# A minibinder for the COQ10 START domain-containing protein of Chloroflexota

The surface covered by the binder was largely hydrophobic. It combined a helical stretch, rich in leucine and aromatic side chains, with a neighboring loop of leucine, proline and glycine and an arginine from an adjoining strand. This surface belonged to a coenzyme Q-binding protein COQ10 START domain-containing protein from Chloroflexota, and the 88-residue minibinder faced it with two helices and a loop. All structures and effects on binding described here came from computation, not from experiment.

Target sequence: MIDSTLTIHVDAPPERVFALVADVEQWPRHLPHYRWVRRLRAEGARRTLEMAAWRGLPGLRGRGYPVRWTAVVEPDPAAKVLRFTHIGGPTTGMAVEWRISADGHGAWVTLRHRFRARLPLLAPLYEWVVEHMFIEHIAGRTLRAFKRLAEAAGAEGGP

Starting binder sequence: ERVTMTVTRNRDGSWTVTFRNRRRTLTKTIPKAFAPDQDYAIFYALLWLLRRLRRALRDGGSEAERRFLLNALIAMSRFPAEEKRRQQ

Each mutant was made from the best design so far and compared with it. All edits were in the binder, and residues of the target are identified as such.

## The two helices and the binder loop

Lys84→Thr, in helix 2, made predicted binding much weaker. Lys84 had no persistent contact with the target, yet the mutant could not be placed reliably, so the contacts did not explain the loss. The starting design was kept.

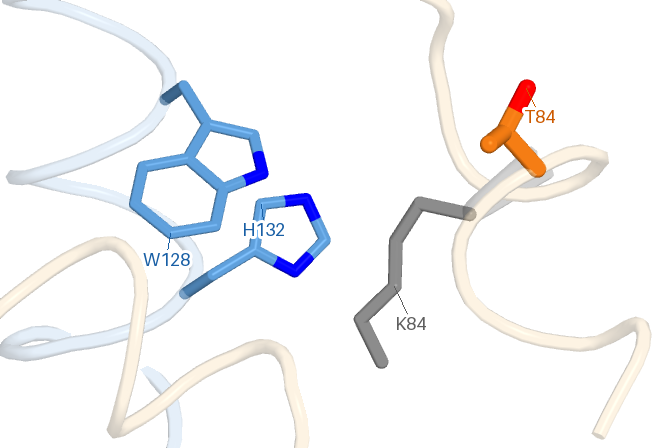
Lys84→Thr laid onto the earlier pose near target Trp128 and His132, with the old side chain in gray, the new one in orange and target residues in blue. Here and below, any dashes link polar atoms that lie close in one sampled model; some don't hold up in repeat predictions, and the text doesn't count them.

Met76→Val, also in helix 2, was predicted to weaken binding greatly. Met76 had rested against target Leu125, and no dependable pose was found with valine. Being shorter and branched close to the backbone, valine may have both fallen short of the leucine and suited the helix less well.

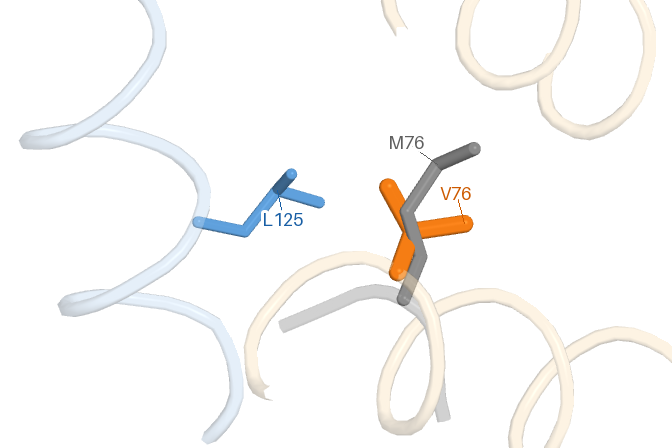
Met76→Val beside target Leu125.

With Ala33→Lys + Pro36→Leu + Ile42→Glu + Lys84→Glu, predicted binding was far weaker, and the binder's position became uncertain. In the binder loop, Ala33 had grazed target Pro58 and Gly59, and Pro36 had lain against that same proline. Ile42, in helix 1, had met target Trp128, whereas Lys84 had no steady partner. A charge beside the tryptophan or a looser loop could each have been costly, but the effects could not be separated.

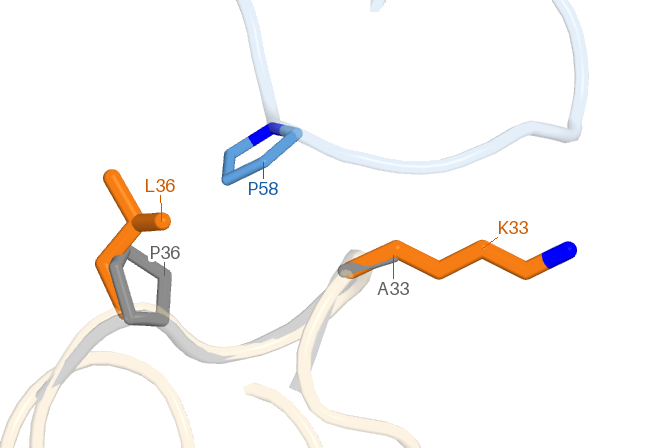
Ala33→Lys and Pro36→Leu laid onto the earlier pose, with target Pro58.

Tyr44→Asn, in helix 1, weakened predicted binding sharply. The tyrosine had formed a hydrogen bond to the backbone of target Pro58, and the mutant had no reliable pose. Asparagine can also donate a hydrogen bond, but it was probably too short to span the same gap.

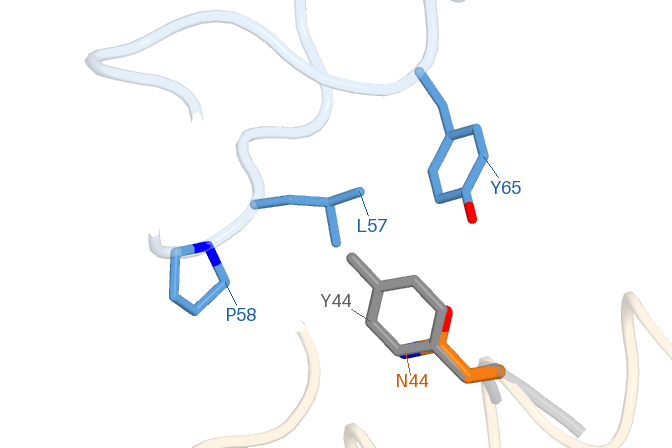
Tyr44→Asn with target Leu57, Pro58 and Tyr65.

Predicted binding was weaker with Lys84→Gly, though the drop was smaller than with threonine. Again no lasting contact had been removed, and again the placement was uncertain. Glycine and threonine both favor helices less than lysine does, which might have mattered, but this would not explain why threonine fared worse.

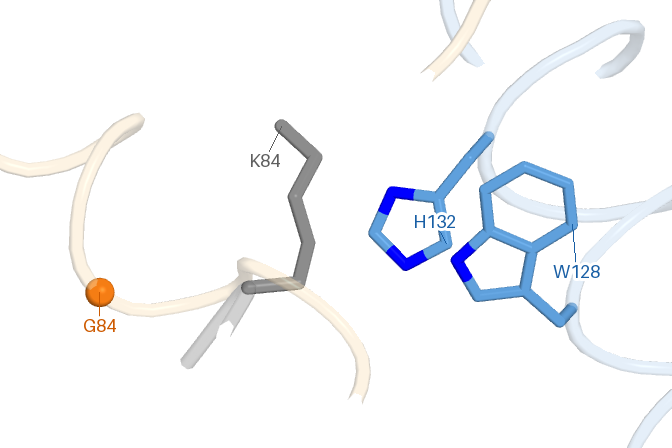
Lys84→Gly laid onto the earlier pose, near target Trp128 and His132.

## Helix 1 and the surface around target Trp128

Phe43→Met was predicted to weaken binding severely. The phenylalanine had nestled among target Leu57, Val129, Met133 and Phe134, bridging the target's loop and helical stretch. No trustworthy complex emerged with methionine, which suggested that hydrophobicity alone was insufficient and that the site favored a broad, rigid ring.

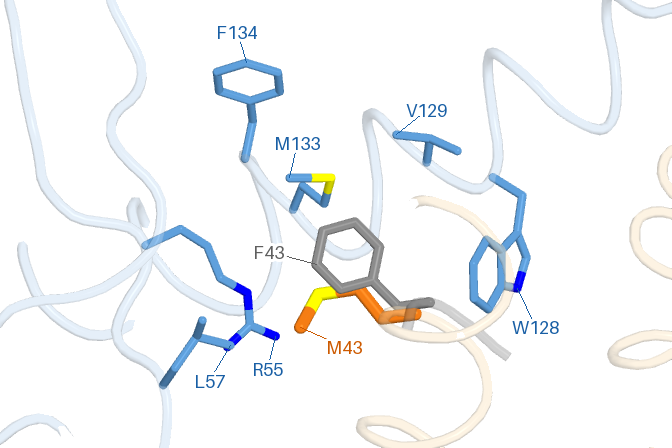
Phe43→Met among target Arg55, Leu57, Trp128, Val129, Met133 and Phe134.

Ile42→Gly also gave much weaker predicted binding. It removed the side chain that had leaned on target Trp128, and the binder no longer had a well-defined pose. Lost cover for the indole ring and a more flexible helix were both plausible causes.

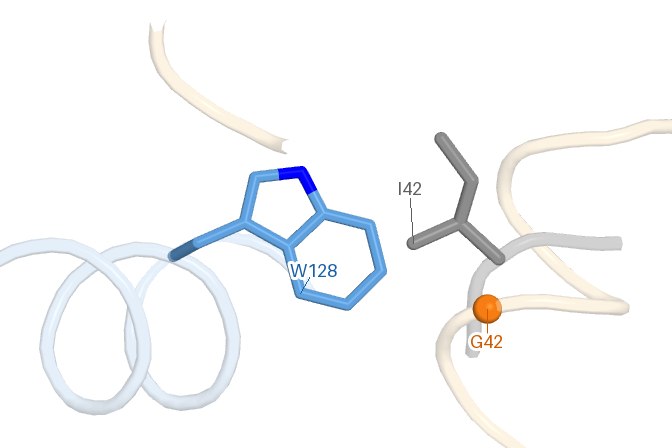
Ile42→Gly next to target Trp128.

Ile42→Met was predicted to strengthen binding. Methionine lay against target Trp128 just as isoleucine had, so the gain did not come from a new partner. Its flexible, sulfur-containing side chain may have fitted the ring somewhat better in this design. The edit was carried forward in the new best design so far.

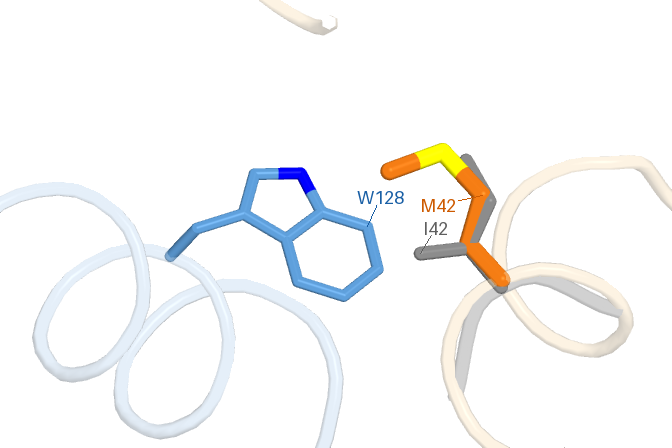
Ile42→Met against target Trp128.

Phe34→Asp + Asp39→Pro + Tyr40→Phe + Leu73→Met left predicted binding about the same, although the binder shifted on the target. In the loop, Phe34 had covered target Gly59, whereas aspartate only brushed target Leu57. Pro39 kept the aspartate's contact with target Trp128 and also reached His132 and Met133. Phe40, lacking a hydroxyl, lost the hydrogen bond to target Arg55. It still lay against that arginine and Met133, but exchanged target Pro58 for Leu57 and Tyr65. Met73, like the leucine before it, touched target Leu122.

Elsewhere, binder Asp37 gained a salt bridge to target Arg55, binder Pro36 and Phe43 met target Leu57 and Tyr65 respectively, and binder Ser77 left target Leu125. Gains and losses apparently balanced, and none of these edits was kept.

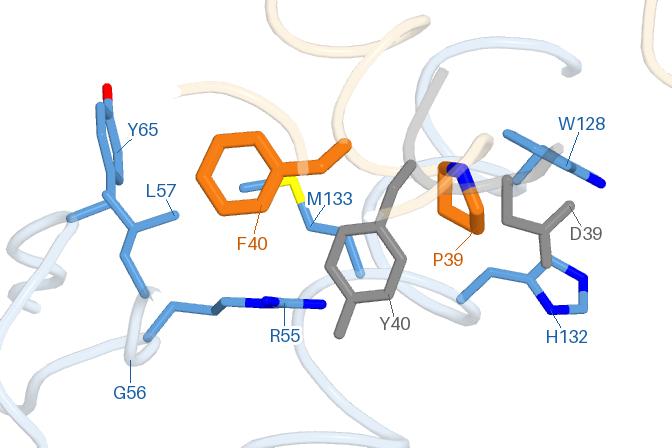
Tyr40→Phe and Asp39→Pro, with target Arg55, Leu57, Tyr65, Trp128, His132 and Met133.

Asp39→Gln had no appreciable effect on predicted binding. Both side chains sat against target Trp128, suggesting that this contact did not depend on a negative charge. Asp39 was retained.

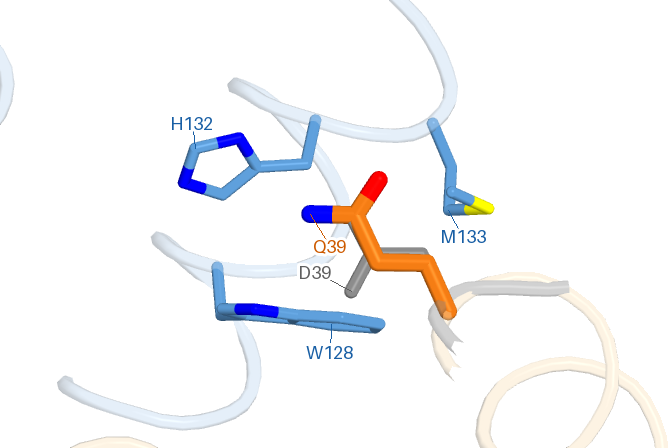
Asp39→Gln near target Trp128, His132 and Met133.

## Helix 2, the target's leucines and nearby positions

With Pro80→Leu, predicted binding was much stronger. Proline had touched only target Trp128, while leucine reached both Trp128 and Leu125. Binder Ser77 gained a hydrogen bond to the backbone of target Leu121 and a contact with Leu122, and binder Phe43 traded target Val129 for Trp128. Leucine probably filled the hydrophobic space more fully, and it also restored a backbone amide hydrogen to helix 2. This mutant, carrying Met42 and Leu80, became the best design so far.

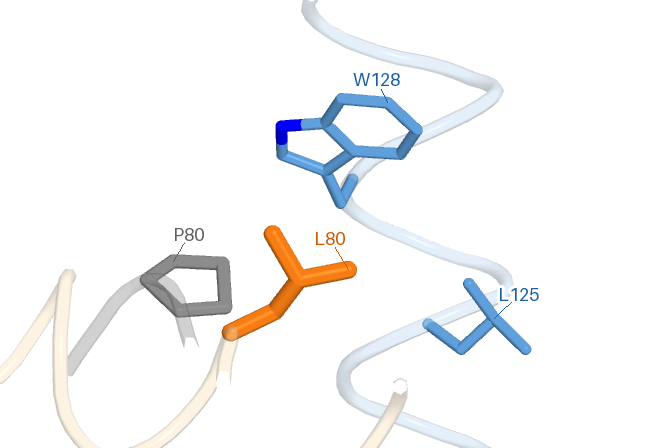
Pro80→Leu with target Leu125 and Trp128.

Predicted binding was essentially unchanged by Trp48→Phe. Neither ring at this helix 1 position made a sustained contact with the target, consistent with a site outside the interface. The edit was not adopted.

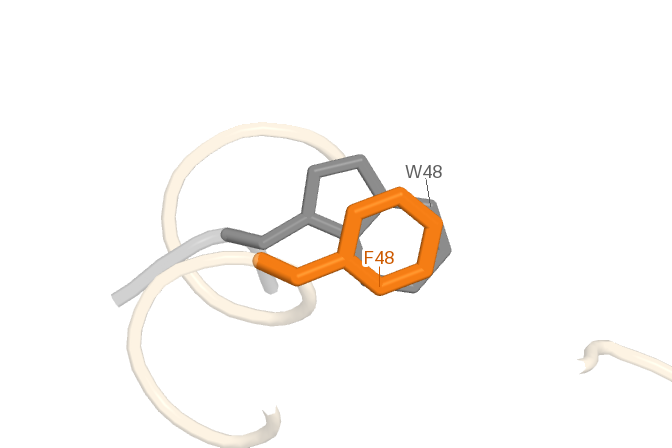
Trp48→Phe, with no target residue close enough to be drawn.

Leu80→Asp was predicted to weaken binding drastically, and the mutant could not be positioned with any certainty. A short, charged side chain had replaced the leucine that met target Leu125 and Trp128. Burying a carboxylate there would cost it its surrounding water, so the result suggested that this position needed nonpolar bulk, beyond simply being free of proline.

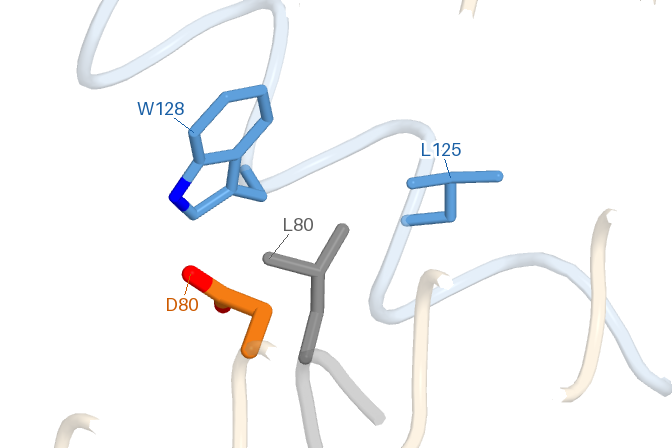
Leu80→Asp with target Leu125 and Trp128.

Ile74→Tyr made little difference to predicted binding. Isoleucine had been in contact with target Leu121, and tyrosine extended to Leu122 as well. The added contact may have been too peripheral to matter, and Ile74 stayed.

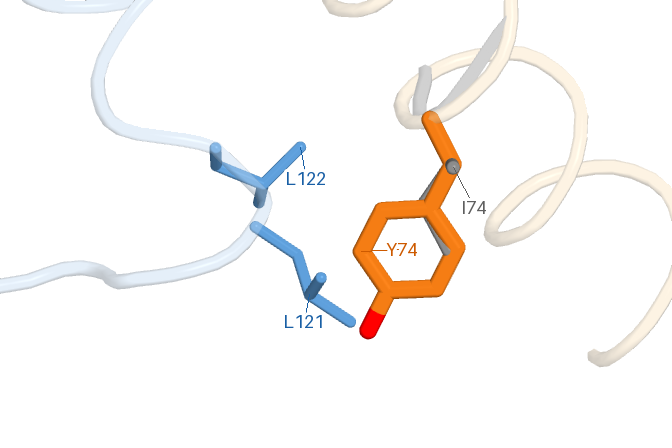
Ile74→Tyr beside target Leu121 and Leu122.

For Ala33→Tyr + Pro36→Val + Leu73→Ala + Ser77→Leu, predicted binding was far weaker, with no reliable pose. In the best design so far, Ala33 formed a backbone-to-backbone hydrogen bond with target Gly59, Pro36 rested on target Pro58, and Leu73 only skimmed target Leu122 and Leu125. Ser77 fitted against those same leucines and hydrogen-bonded to the target backbone at Leu121 and Leu125. Leucine lacks the serine hydroxyl and could have crowded this close approach, but the other edits may have contributed as much.

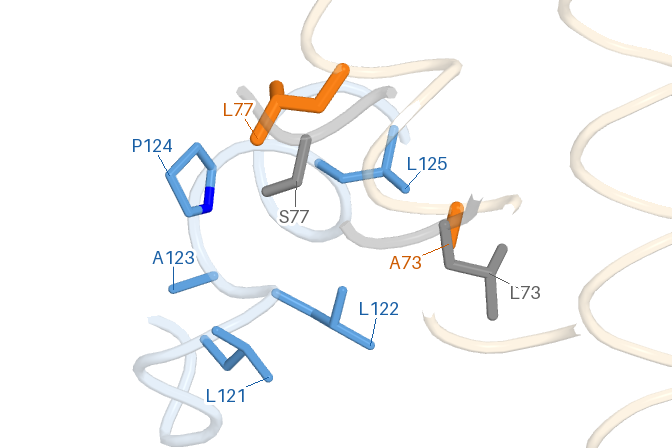
Ser77→Leu and Leu73→Ala along target Leu121, Leu122, Ala123, Pro124 and Leu125.

## The start of helix 1 and its surroundings

Gln38→Arg + Asp39→Asn + Met42→Ile + Glu83→Arg strengthened predicted binding. Positions 38 and 83 had no stable target contact before or after, and positions 39 and 42 both remained against target Trp128, so the contacts did not account for the gain. The binder's net charge became more positive, which might have played a part. No single edit could be credited, including the return to isoleucine, which had earlier fared less well than methionine. All four were carried forward.

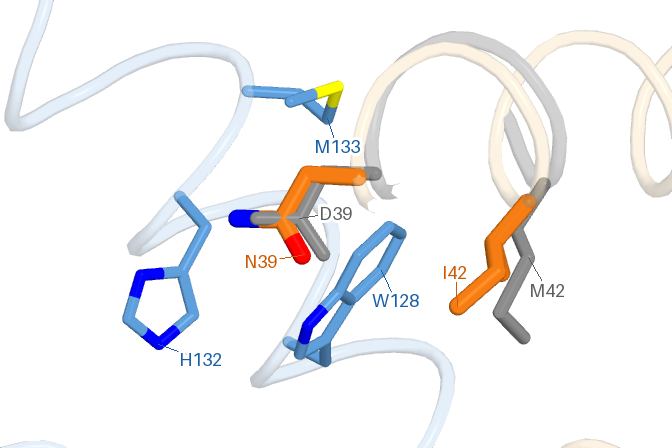
Asp39→Asn and Met42→Ile near target Trp128, His132 and Met133.

Tyr40→Glu was predicted to weaken binding. Tyrosine had hydrogen-bonded to target Arg55 and lain against both Arg55 and Pro58. Glutamate kept the proline contact, formed a salt bridge with the arginine and hydrogen-bonded to target His137. However, binder Phe43 gained target Arg55 but lost Phe134, binder Tyr44 lost its bond to the target Pro58 backbone, and binder Ile74 parted from target Leu121. The new polar interactions apparently did not repay the loss of the ring and these neighboring contacts, and Tyr40 was kept.

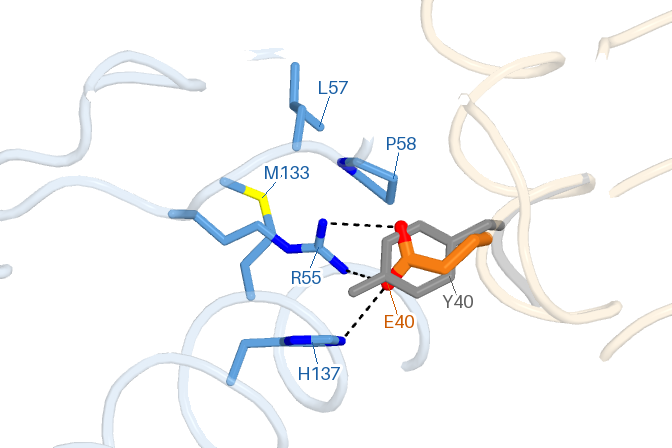
Tyr40→Glu with target Arg55, Leu57, Pro58, Met133 and His137.

Ala33→Val + Tyr40→His + Leu46→Arg + Leu80→Phe gave much weaker predicted binding and left the pose unresolved. The original residues had engaged the target at the Gly59 backbone (Ala33), Arg55 and Pro58 (Tyr40), Leu125 (Leu46), and Leu125 and Trp128 (Leu80). Arginine brought a charge to a hydrophobic contact, histidine shortened the reach toward target Arg55, and phenylalanine may have been too bulky. Any of the edits could have been responsible.

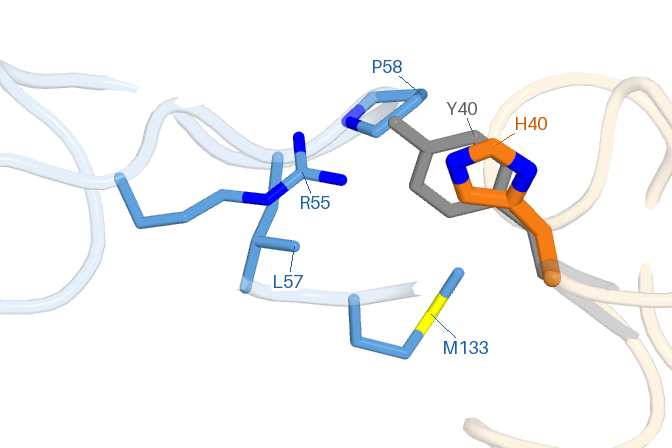
Tyr40→His laid onto the earlier pose, with target Arg55, Leu57, Pro58 and Met133.

## The interface as a whole

The best design overall differed from the start by Gln38→Arg + Asp39→Asn + Pro80→Leu + Glu83→Arg, position 42 having returned to isoleucine. Its predicted binding was much stronger than that of the starting design, and its interface was modelled with confidence. In that model, binder Ala81 also touched target Pro124, and binder Lys84 hydrogen-bonded to the backbone of target Met1.

Final binder sequence: ERVTMTVTRNRDGSWTVTFRNRRRTLTKTIPKAFAPDRNYAIFYALLWLLRRLRRALRDGGSEAERRFLLNALIAMSRFLAERKRRQQ

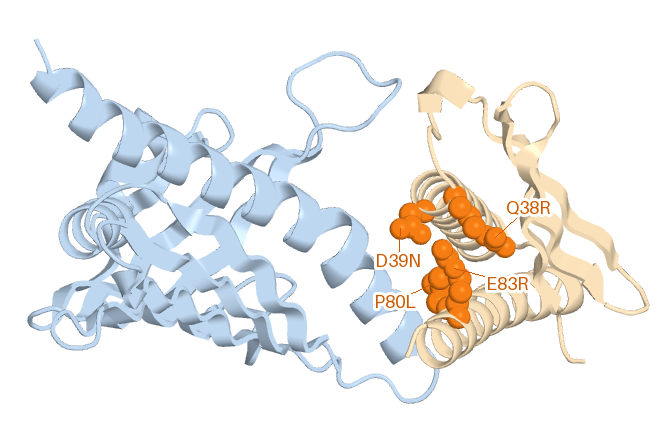
The final complex, with the target in pale blue, the binder in pale orange and side chains that differ from the start as orange spheres.

The predictions favored a binder that covered target Leu125 and Trp128 with nonpolar side chains: leucine at binder position 80, isoleucine or methionine at 42, and methionine at 76. Leu46 belonged to the same patch but was never changed alone. Phenylalanine was preferred at 43, amid target Leu57, Trp128, Met133 and Phe134. Toward the target's loop and strand, the predictions favored tyrosine at 44 to reach the Pro58 backbone, and tyrosine over glutamate at 40, beside Arg55. Binder Ala33 and Ser77 supplied further hydrogen bonds to the target backbone, though their separate importance was not established.

Binder positions 39, 48 and 74 tolerated the single edits tried. The predictions disfavored proline or aspartate at 80, glycine at 42, valine at 76, methionine at 43 and asparagine at 44, and they argued against replacing Lys84, despite its lack of a steady contact at the start. Overall, they favored well-fitted hydrophobic side chains on the target's helical stretch, with aromatic residues long enough to reach its loop.